Student: The target is a type II toxin-antitoxin system RelE/ParE family toxin from Streptomyces.

Target sequence: MRRCRVVYDPVAEKAHDAMPPRIRRRFDEVLAGTLATDPYGHGSSPVGGERDRRDATVDDVIIRYYVSGSVSTVTVVRVIRAEL

Starting nanobody, numbered sequentially like the target: QVQLVESGGGSVQAGGSLRLSCAASGSTSSIIVMGWFRQAPGKEREGVAALVLGDGKTYYANSVKGRFTVSLDNAKNTVYLQMNSLKPEDTALYYCAAGPANPSGRDSINQADYWGQGTQVTVSA

In silico complex, binder last:
């Protein structure tokens, strides 16, 4: 199973870096073990009929991301913490 | 660009049930989370329940867990709030909300860009 590189656009990177360190560390671990190895799996859903524009929840953190299969890259464009 | 229309509010006696609906239209692919907030007179607005559109995962305020259920009809872009075992303290104006809100670096399920006008729920003792 091939592993994708995970990159963050500026908006997503700011939200990622603002997470409490323990939550961010666990999110990074779960993401690396799930979507980075299978970016279309693990409960991921396409957005607006676009196969490569996806939403997924990773350890109670919701992300929107793009899959660039030709370069094995996941580009995260939104990071939203699931809390009420 | 997104319109939210709530319905289903009303009056009920304590212990009763109501089901609220929120239909979303417009540029709905921009929405990641839909949810319900409420505001009672003299109180701050509080989050009640939220649903992630992509995977159906749900989140609830502690005060409503076990009594309220949020669900999605994906074909209709409509989110429901089933409210059971209602109490007088559930009396409030209930708002449908959709997000994420887009302040840089503050993407949270509690933030929303789009709001409905609200539907009144009144629970009498």
């Amino acid at each position: 199973m091939r592993r994708c590189r995970v990159v963050y656009d500026p908006v997503a990177e700011k939200a990622h870096d603002a997470m409490p360190p323990r939550i961010r560390r666990r999110f990074d671990e779960v993401l690396a073990g799930t979507l980075a190895t299978d970016p279309y799996g693990h409960g991921s859903s396409p957005v607006g009929g676009e196969r490569d524009r996806r939403d997924a929840t990773v350890d109670d953190v919701i992300i929107r991301y793009y899959v660039s299969g030709s370069v094995s890259t996941v580009t995260v464009v939104r990071v939203i913490r699931a809390e009420l | 660009q997104v319109q939210l229309v709530e319905s289903g509010g009303g009056s009920v006696q304590a212990g009763g049930s109501l089901r609220l609906s929120c239909a979303a239209s417009g540029s709905t692919s921009s929405i990641i989370v839909m949810g319900w907030f409420r505001q009672a007179p003299g109180k701050e607005r509080e989050g009640v329940a939220a649903l992630v559109l992509g995977d159906g995962k749900t989140y609830y305020a502690n005060s409503v867990k076990g009594r309220f259920t949020v669900s999605l009809d994906n074909a209709k872009n409509t989110v429901y709030l089933q409210m059971n075992s209602l109490k007088p303290e559930d009396t409030a104006l209930y708002y449908c909300a959709a997000g994420p809100a887009n302040p840089s670096g503050r993407d949270s399920i509690n933030q929303a860009d789009y709001w409905g006008q609200g539907t009144q729920v009144t629970v009498s003792a």

Tutor: All structures and binding outcomes here are computational predictions, and none has been measured.

Student: The first step is N110R in the binder's CDR3, where the asparagine rests against target L84. Is the binder predicted to attach better afterwards?

Tutor: Yes, it is predicted to attach far better. R110 keeps that contact, hydrogen-bonds to the L84 backbone and forms a salt bridge with target E83, while binder P103 gains target V11. The longer, positive side chain probably suits this acidic tail. This becomes the current lead.

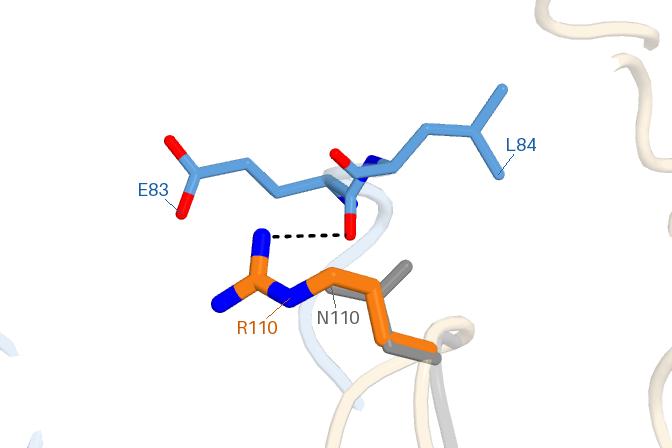
N110R beside target E83 and L84, with the old side chain gray, the new one orange and target residues blue. Dashes in these pictures mark polar contacts in a single prediction; the text goes by what most predictions agree on, which may be fewer bonds.

Student: CDR3's G105 only grazes target K14, A15 and A18. Would G105D be expected to impair recognition?

Tutor: Yes, predicted recognition suffers, so the edit is dropped. D105 lies against K14 without forming a salt bridge, and binder K57 loses target T57. The loop may prefer glycine's small size and flexibility.

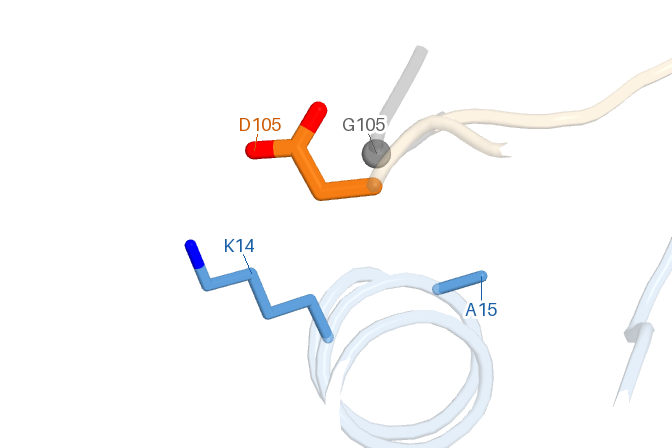
G105D with target K14 and A15.

Student: In CDR3, P100 touches target I80 and hydrogen-bonds through its backbone to R78. I109 pairs backbones with target R81 and contacts A82, E83 and L84. What happens with P100L and I109D?

Tutor: Predicted binding falls sharply, and no reliable pose emerges. Losing proline's rigidity or putting charge at a hydrophobic contact could each be responsible.

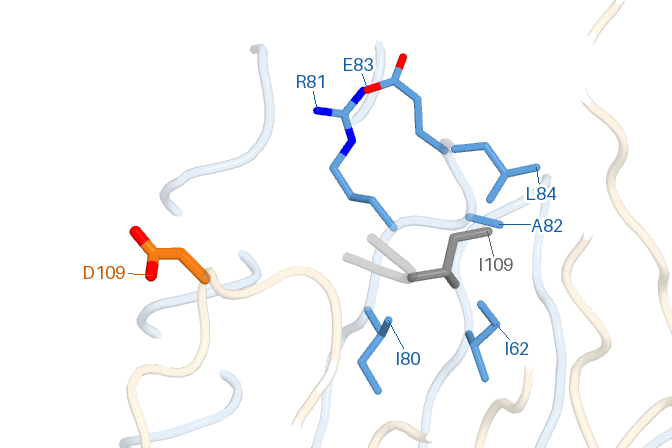
I109D laid onto the earlier pose, with target I62 and I80 through L84.

Student: In CDR2, G54's backbone hydrogen-bonds to target S45, and the binder's D55 hydrogen-bonds to target T57. Would G54A with D55L raise or lower predicted binding?

Tutor: Raise it, by the prediction, and both edits join the current lead. A54 keeps the S45 bond and touches target D55, while L55 lies across target S45, D55 and A56. Binder K57 loses target T57, and Y59 loses its bond to target D60. Added packing and the removal of an acid near target D55 may outweigh those losses, though neither edit can take sole credit.

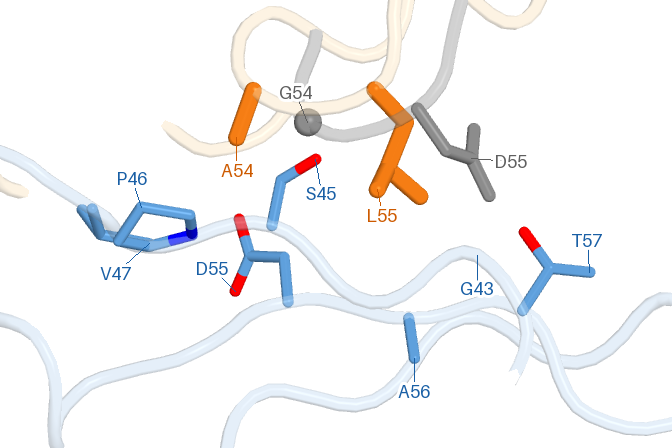
G54A and D55L with target S45, D55, A56 and T57.

Student: Binder D107 forms a salt bridge with target R78, touches I80 and pairs backbones with R81. Would D107V, plus G105M at the lightly touching glycine, loosen the predicted grip?

Tutor: Yes, the modelled grip loosens. M105 finds no lasting contact, and V107 merely brushes R81. Losing the charge pair and backbone bond is a plausible cause, but methionine may contribute.

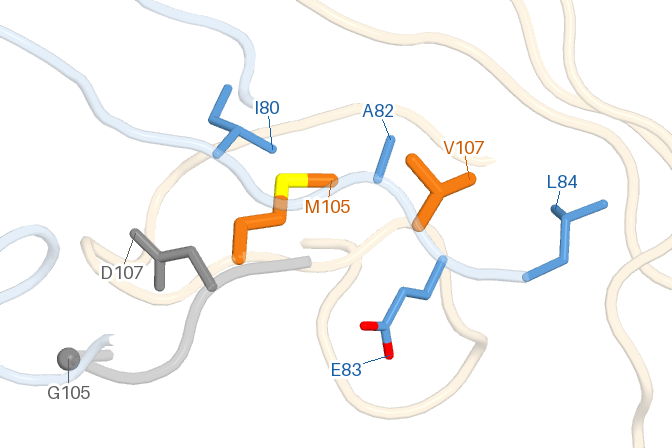
D107V and G105M, with the old binder laid onto the new pose, near target I80, A82, E83 and L84.

Student: CDR2's A50 hardly reaches target L84, and G105 skims the target helix. Could A50M with G105V weaken the modelled interaction?

Tutor: Yes, it is predicted to weaken it. M50 reaches target A82 and V105 grazes A18, but binder I109 loses both A82 and its backbone bond to R81. The added bulk may displace it.

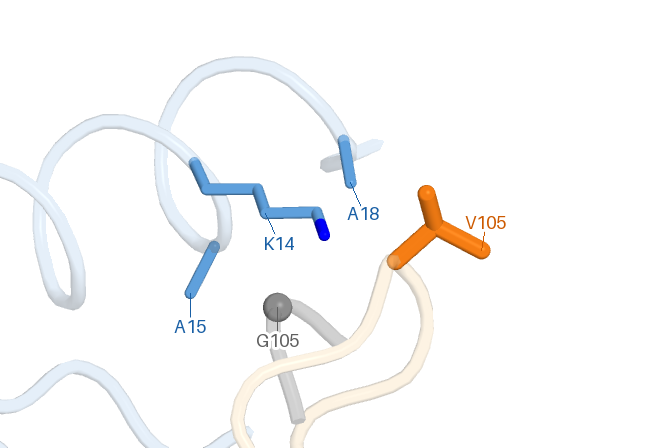
G105V with target K14, A15 and A18.

Student: CDR1's I32 sits against target R64, R78 and I80. With I32T, and A50G at the faint L84 contact, is the binder expected to attach better?

Tutor: No, it is predicted to attach far less well, with no dependable pose. Threonine offers less hydrophobic surface to I80 and the arginine stems, while glycine may destabilize the binder's strand. Either could matter.

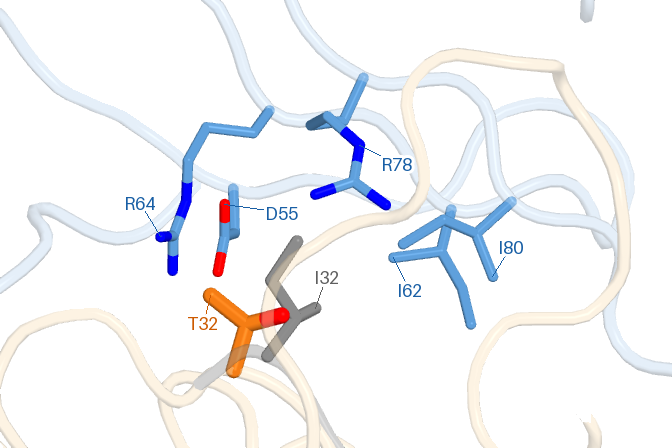
I32T laid onto the earlier pose, with target I62, R64, R78 and I80.

Student: CDR2's Y59 leans on target A82, and G105 still has only glancing helix contacts. Would Y59D with G105S impair predicted recognition?

Tutor: Yes, severely in the prediction. D59 and binder A50 contact target L84, and S105 brushes A18, but I109 again loses target R81 and A82. The aromatic ring may help support that arrangement, although its removal is not tested alone.

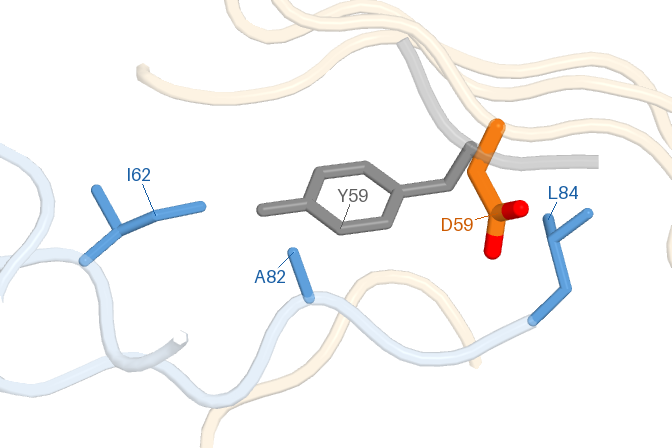
Y59D with target I62, A82 and L84.

Student: Binder L55 covers target S45, D55 and A56, while CDR3's N102 scarcely touches target R78. What do L55R and N102T do to predicted binding?

Tutor: Computed binding drops steeply, and the pose is uncertain. Arginine might seem a match for target D55, but it may fit this patch less well than leucine. N102T could also disturb the loop.

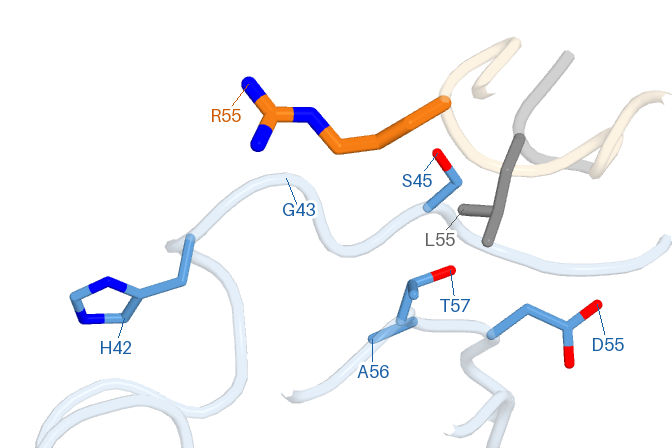
L55R with target G43, S45, D55, A56 and T57.

Student: Take the same leucine and the glycine by the target helix. Would L55V with G105L raise or lower computed binding?

Tutor: It is expected to lower it greatly. V55 keeps target D55 and A56 but misses S45. The pose shifts, with L105 contacting target I80, A82 and L84. Binder P103 and L105 now pair backbones with target R81 in place of D107 and I109. CDR3 seems to slip into a less favorable alignment.

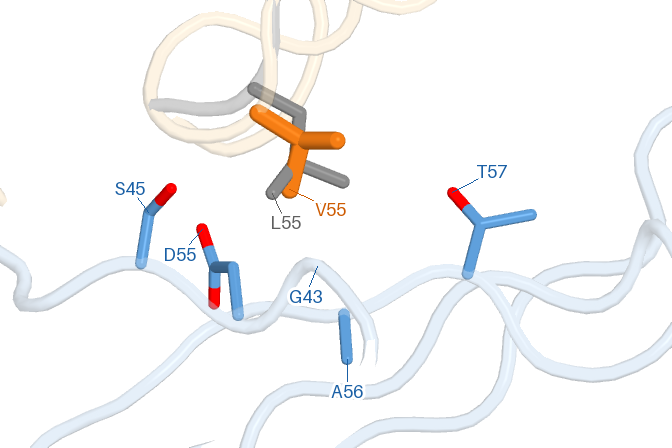
L55V with target S45, D55, A56 and T57.

Student: Binder I32 rests on target I80 and two arginines, R64 and R78. Would I32E be expected to loosen the grip?

Tutor: Yes, the predicted grip is much looser. E32 forms a salt bridge with R78, but the pose moves. Binder A54 loses target S45 and D55, and P103 loses V11. Despite the nearby positive charges, this site appears to need hydrophobic packing.

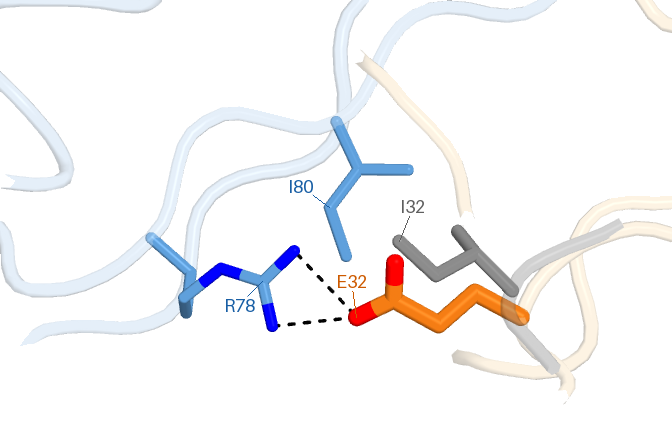
I32E, with the old binder laid onto the new pose, near target R78 and I80.

Student: Binder A54 bonds to target S45 and touches target D55, next to L55's contacts with both and with A56. Could A54Q with L55R weaken the predicted interaction?

Tutor: Yes, it is expected to weaken it greatly, and no convincing pose appears. Two long polar side chains may be hard to accommodate in this turn.

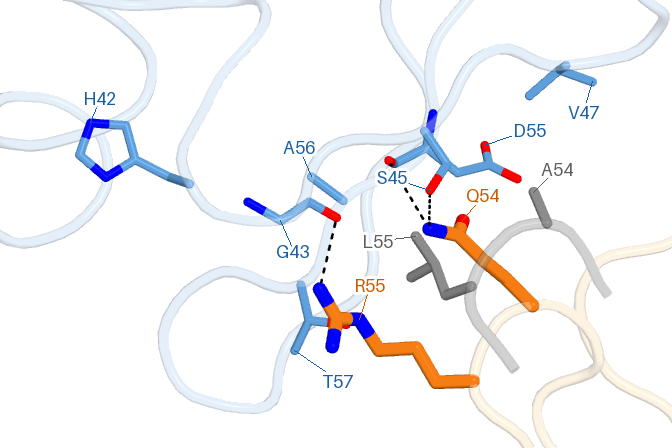
A54Q and L55R with target S45, V47, D55, A56 and T57.

Student: CDR3's R106 lies near the like-charged target R81. With R106V, and L55R replacing the leucine on target S45, D55 and A56, is predicted attachment better?

Tutor: No, it is far poorer in the model. V106 only skims target A15, V79 and I80. R55 contacts target G43 and S45 and bonds to the G43 backbone, without pairing with target D55. Binder A54 loses its S45 bond. Any relief of repulsion seems too small to offset the disturbed CDR2.

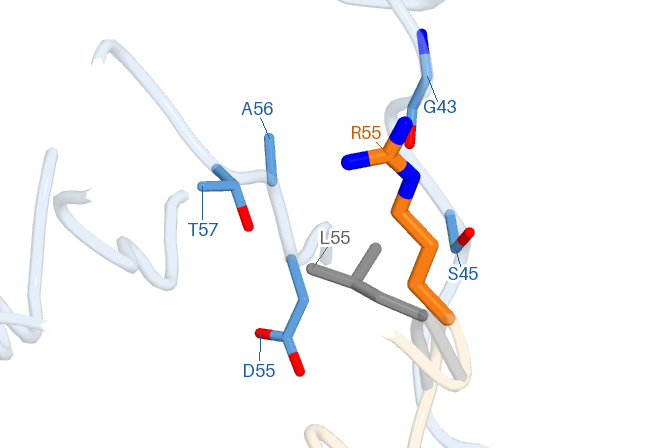
L55R with target G43, S45, D55, A56 and T57.

Student: Would L55N alone, at that same three-residue contact, be expected to impair recognition?

Tutor: Yes, predicted recognition is heavily impaired. N55 makes only fleeting contact with target G43, S45 and T57. This single edit shows that leucine matters, probably for both its hydrophobicity and its reach.

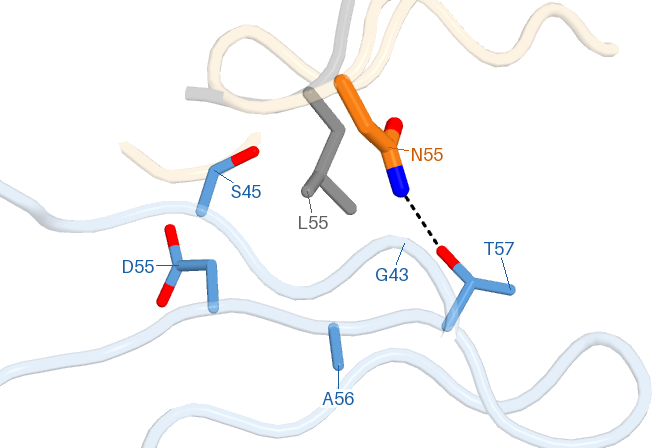
L55N with target G43, S45, D55, A56 and T57.

Student: Binder P103 touches target V11 and R78, and I109 holds target R81 through L84. What follows from P103L with I109N?

Tutor: Predicted binding decreases greatly. The pose shifts, L103 ends up on target A82, N109 has no stable contact, and binder D107 loses its backbone bond to R81. The pair may remove both a loop brace and a hydrophobic anchor.

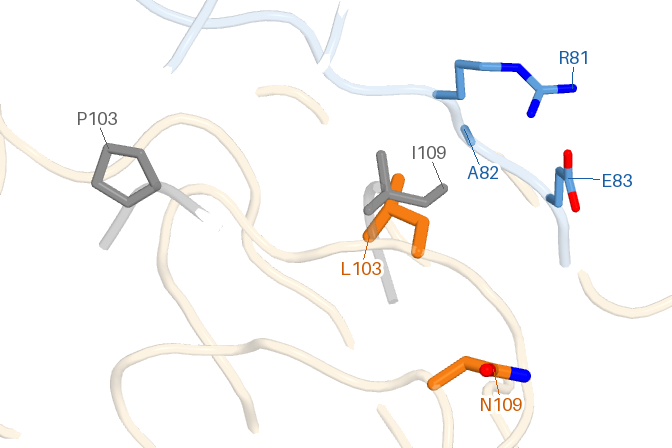
P103L and I109N, with the old binder laid onto the new pose, near target R81, A82 and E83.

Student: CDR2's K57 brushes target D60, and CDR3's S108 brushes target I80, R81 and E83. Would K57Y with S108K raise or lower predicted binding?

Tutor: Lower it substantially, according to the prediction. Yet Y57 contacts target T57, K108 forms a salt bridge with E83, and binder I109 gains a backbone bond to E83. These contacts do not explain the decline.

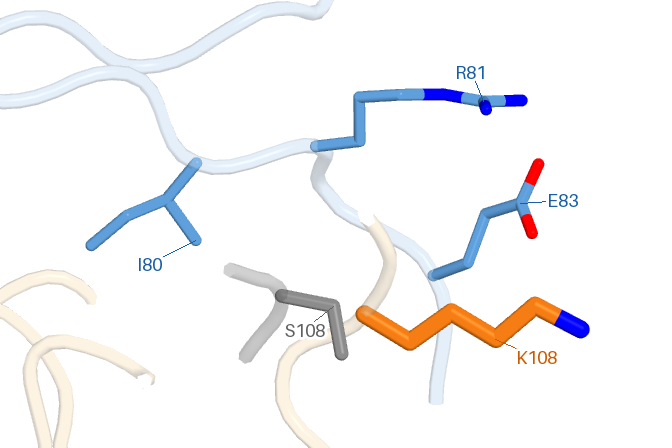
S108K with target I80, R81 and E83.

Student: Binder I109 pairs with target R81 and nestles against A82, E83 and L84. Would I109T loosen the modelled grip?

Tutor: Yes, the computed grip loosens greatly. T109 keeps no consistent contact, binder D107 loses its R81 bond, and P103 loses target V11. Threonine is branched like isoleucine but smaller and polar, which suggests that hydrophobic bulk here anchors the whole loop.

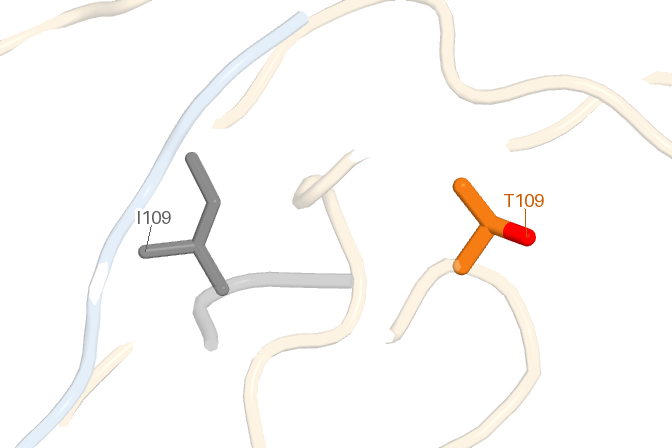
I109T, with the old binder laid onto the new pose and no target residue close enough to draw.

Student: In the current lead, R110 touches target L84 and bonds to its backbone, while G105 grazes the helix. Could G105A with R110G weaken the computed interaction?

Tutor: Unlikely; predicted binding stays similar, and the current lead stands. A105 contacts target K14, G110 pairs backbones with E83, and binder Y59 gains target I62. These contacts may compensate, so arginine is not indispensable in this combination.

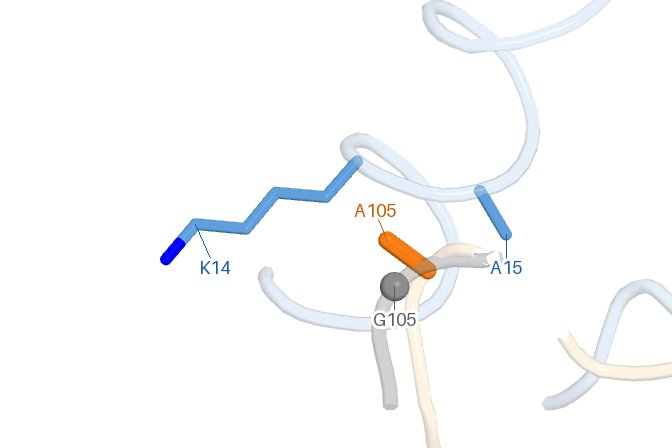
G105A with target K14 and A15.

Student: CDR3's G99 has no persistent target contact, and S108 lightly touches target I80, R81 and E83. After G99V and S108V, is the binder expected to attach better?

Tutor: Yes, it is predicted to attach better, and both edits are kept. V99 meets target I80, V108 rests on E83, and binder R106 gains a backbone bond to target R78. The valines may add packing and steady the loop, though their separate contributions are unknown.

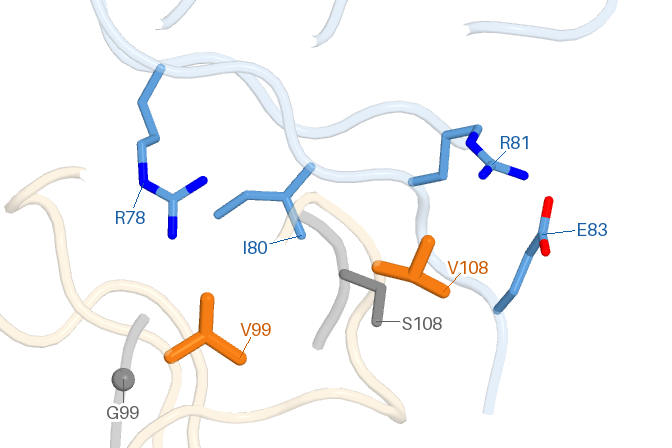
G99V and S108V with target R78, I80, R81 and E83.

Student: Which design comes out best overall?

Tutor: This one, carrying G54A, D55L, G99V, S108V and N110R. Its modelled interface is confident, and its predicted binding is far better than the starting design's.

Final sequence: QVQLVESGGGSVQAGGSLRLSCAASGSTSSIIVMGWFRQAPGKEREGVAALVLALGKTYYANSVKGRFTVSLDNAKNTVYLQMNSLKPEDTALYYCAAVPANPSGRDVIRQADYWGQGTQVTVSA

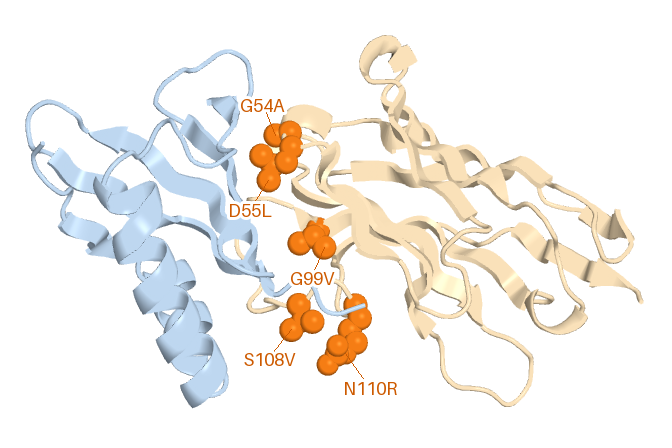
The whole final complex, with the target pale blue, the binder pale orange and side chains changed from the start as orange spheres.

Student: What does this target want from a binder?

Tutor: The predictions favor hydrophobic side chains that support backbone pairing. Single edits give the clearest evidence: binder I32 on target R64, R78 and I80; binder L55 on target S45, D55 and A56; and binder I109 on target I62 and A82. A polar replacement at any of these is predicted to be very costly.

They also favor a CDR3 aligned so that D107 and I109 pair with the backbone of target R81, and R110 with that of E83. Arginine beats asparagine at 110, though glycine is tolerated alongside A105. Binder A54, V99 and V108 are supported only as members of pairs, as is keeping Y59, P100 and P103.

The predictions argue against charge or bulk at binder position 105, and against trading hydrophobic packing for a salt bridge. A new charge pair can accompany much weaker predicted binding, as it does with both I32E and the variant carrying S108K.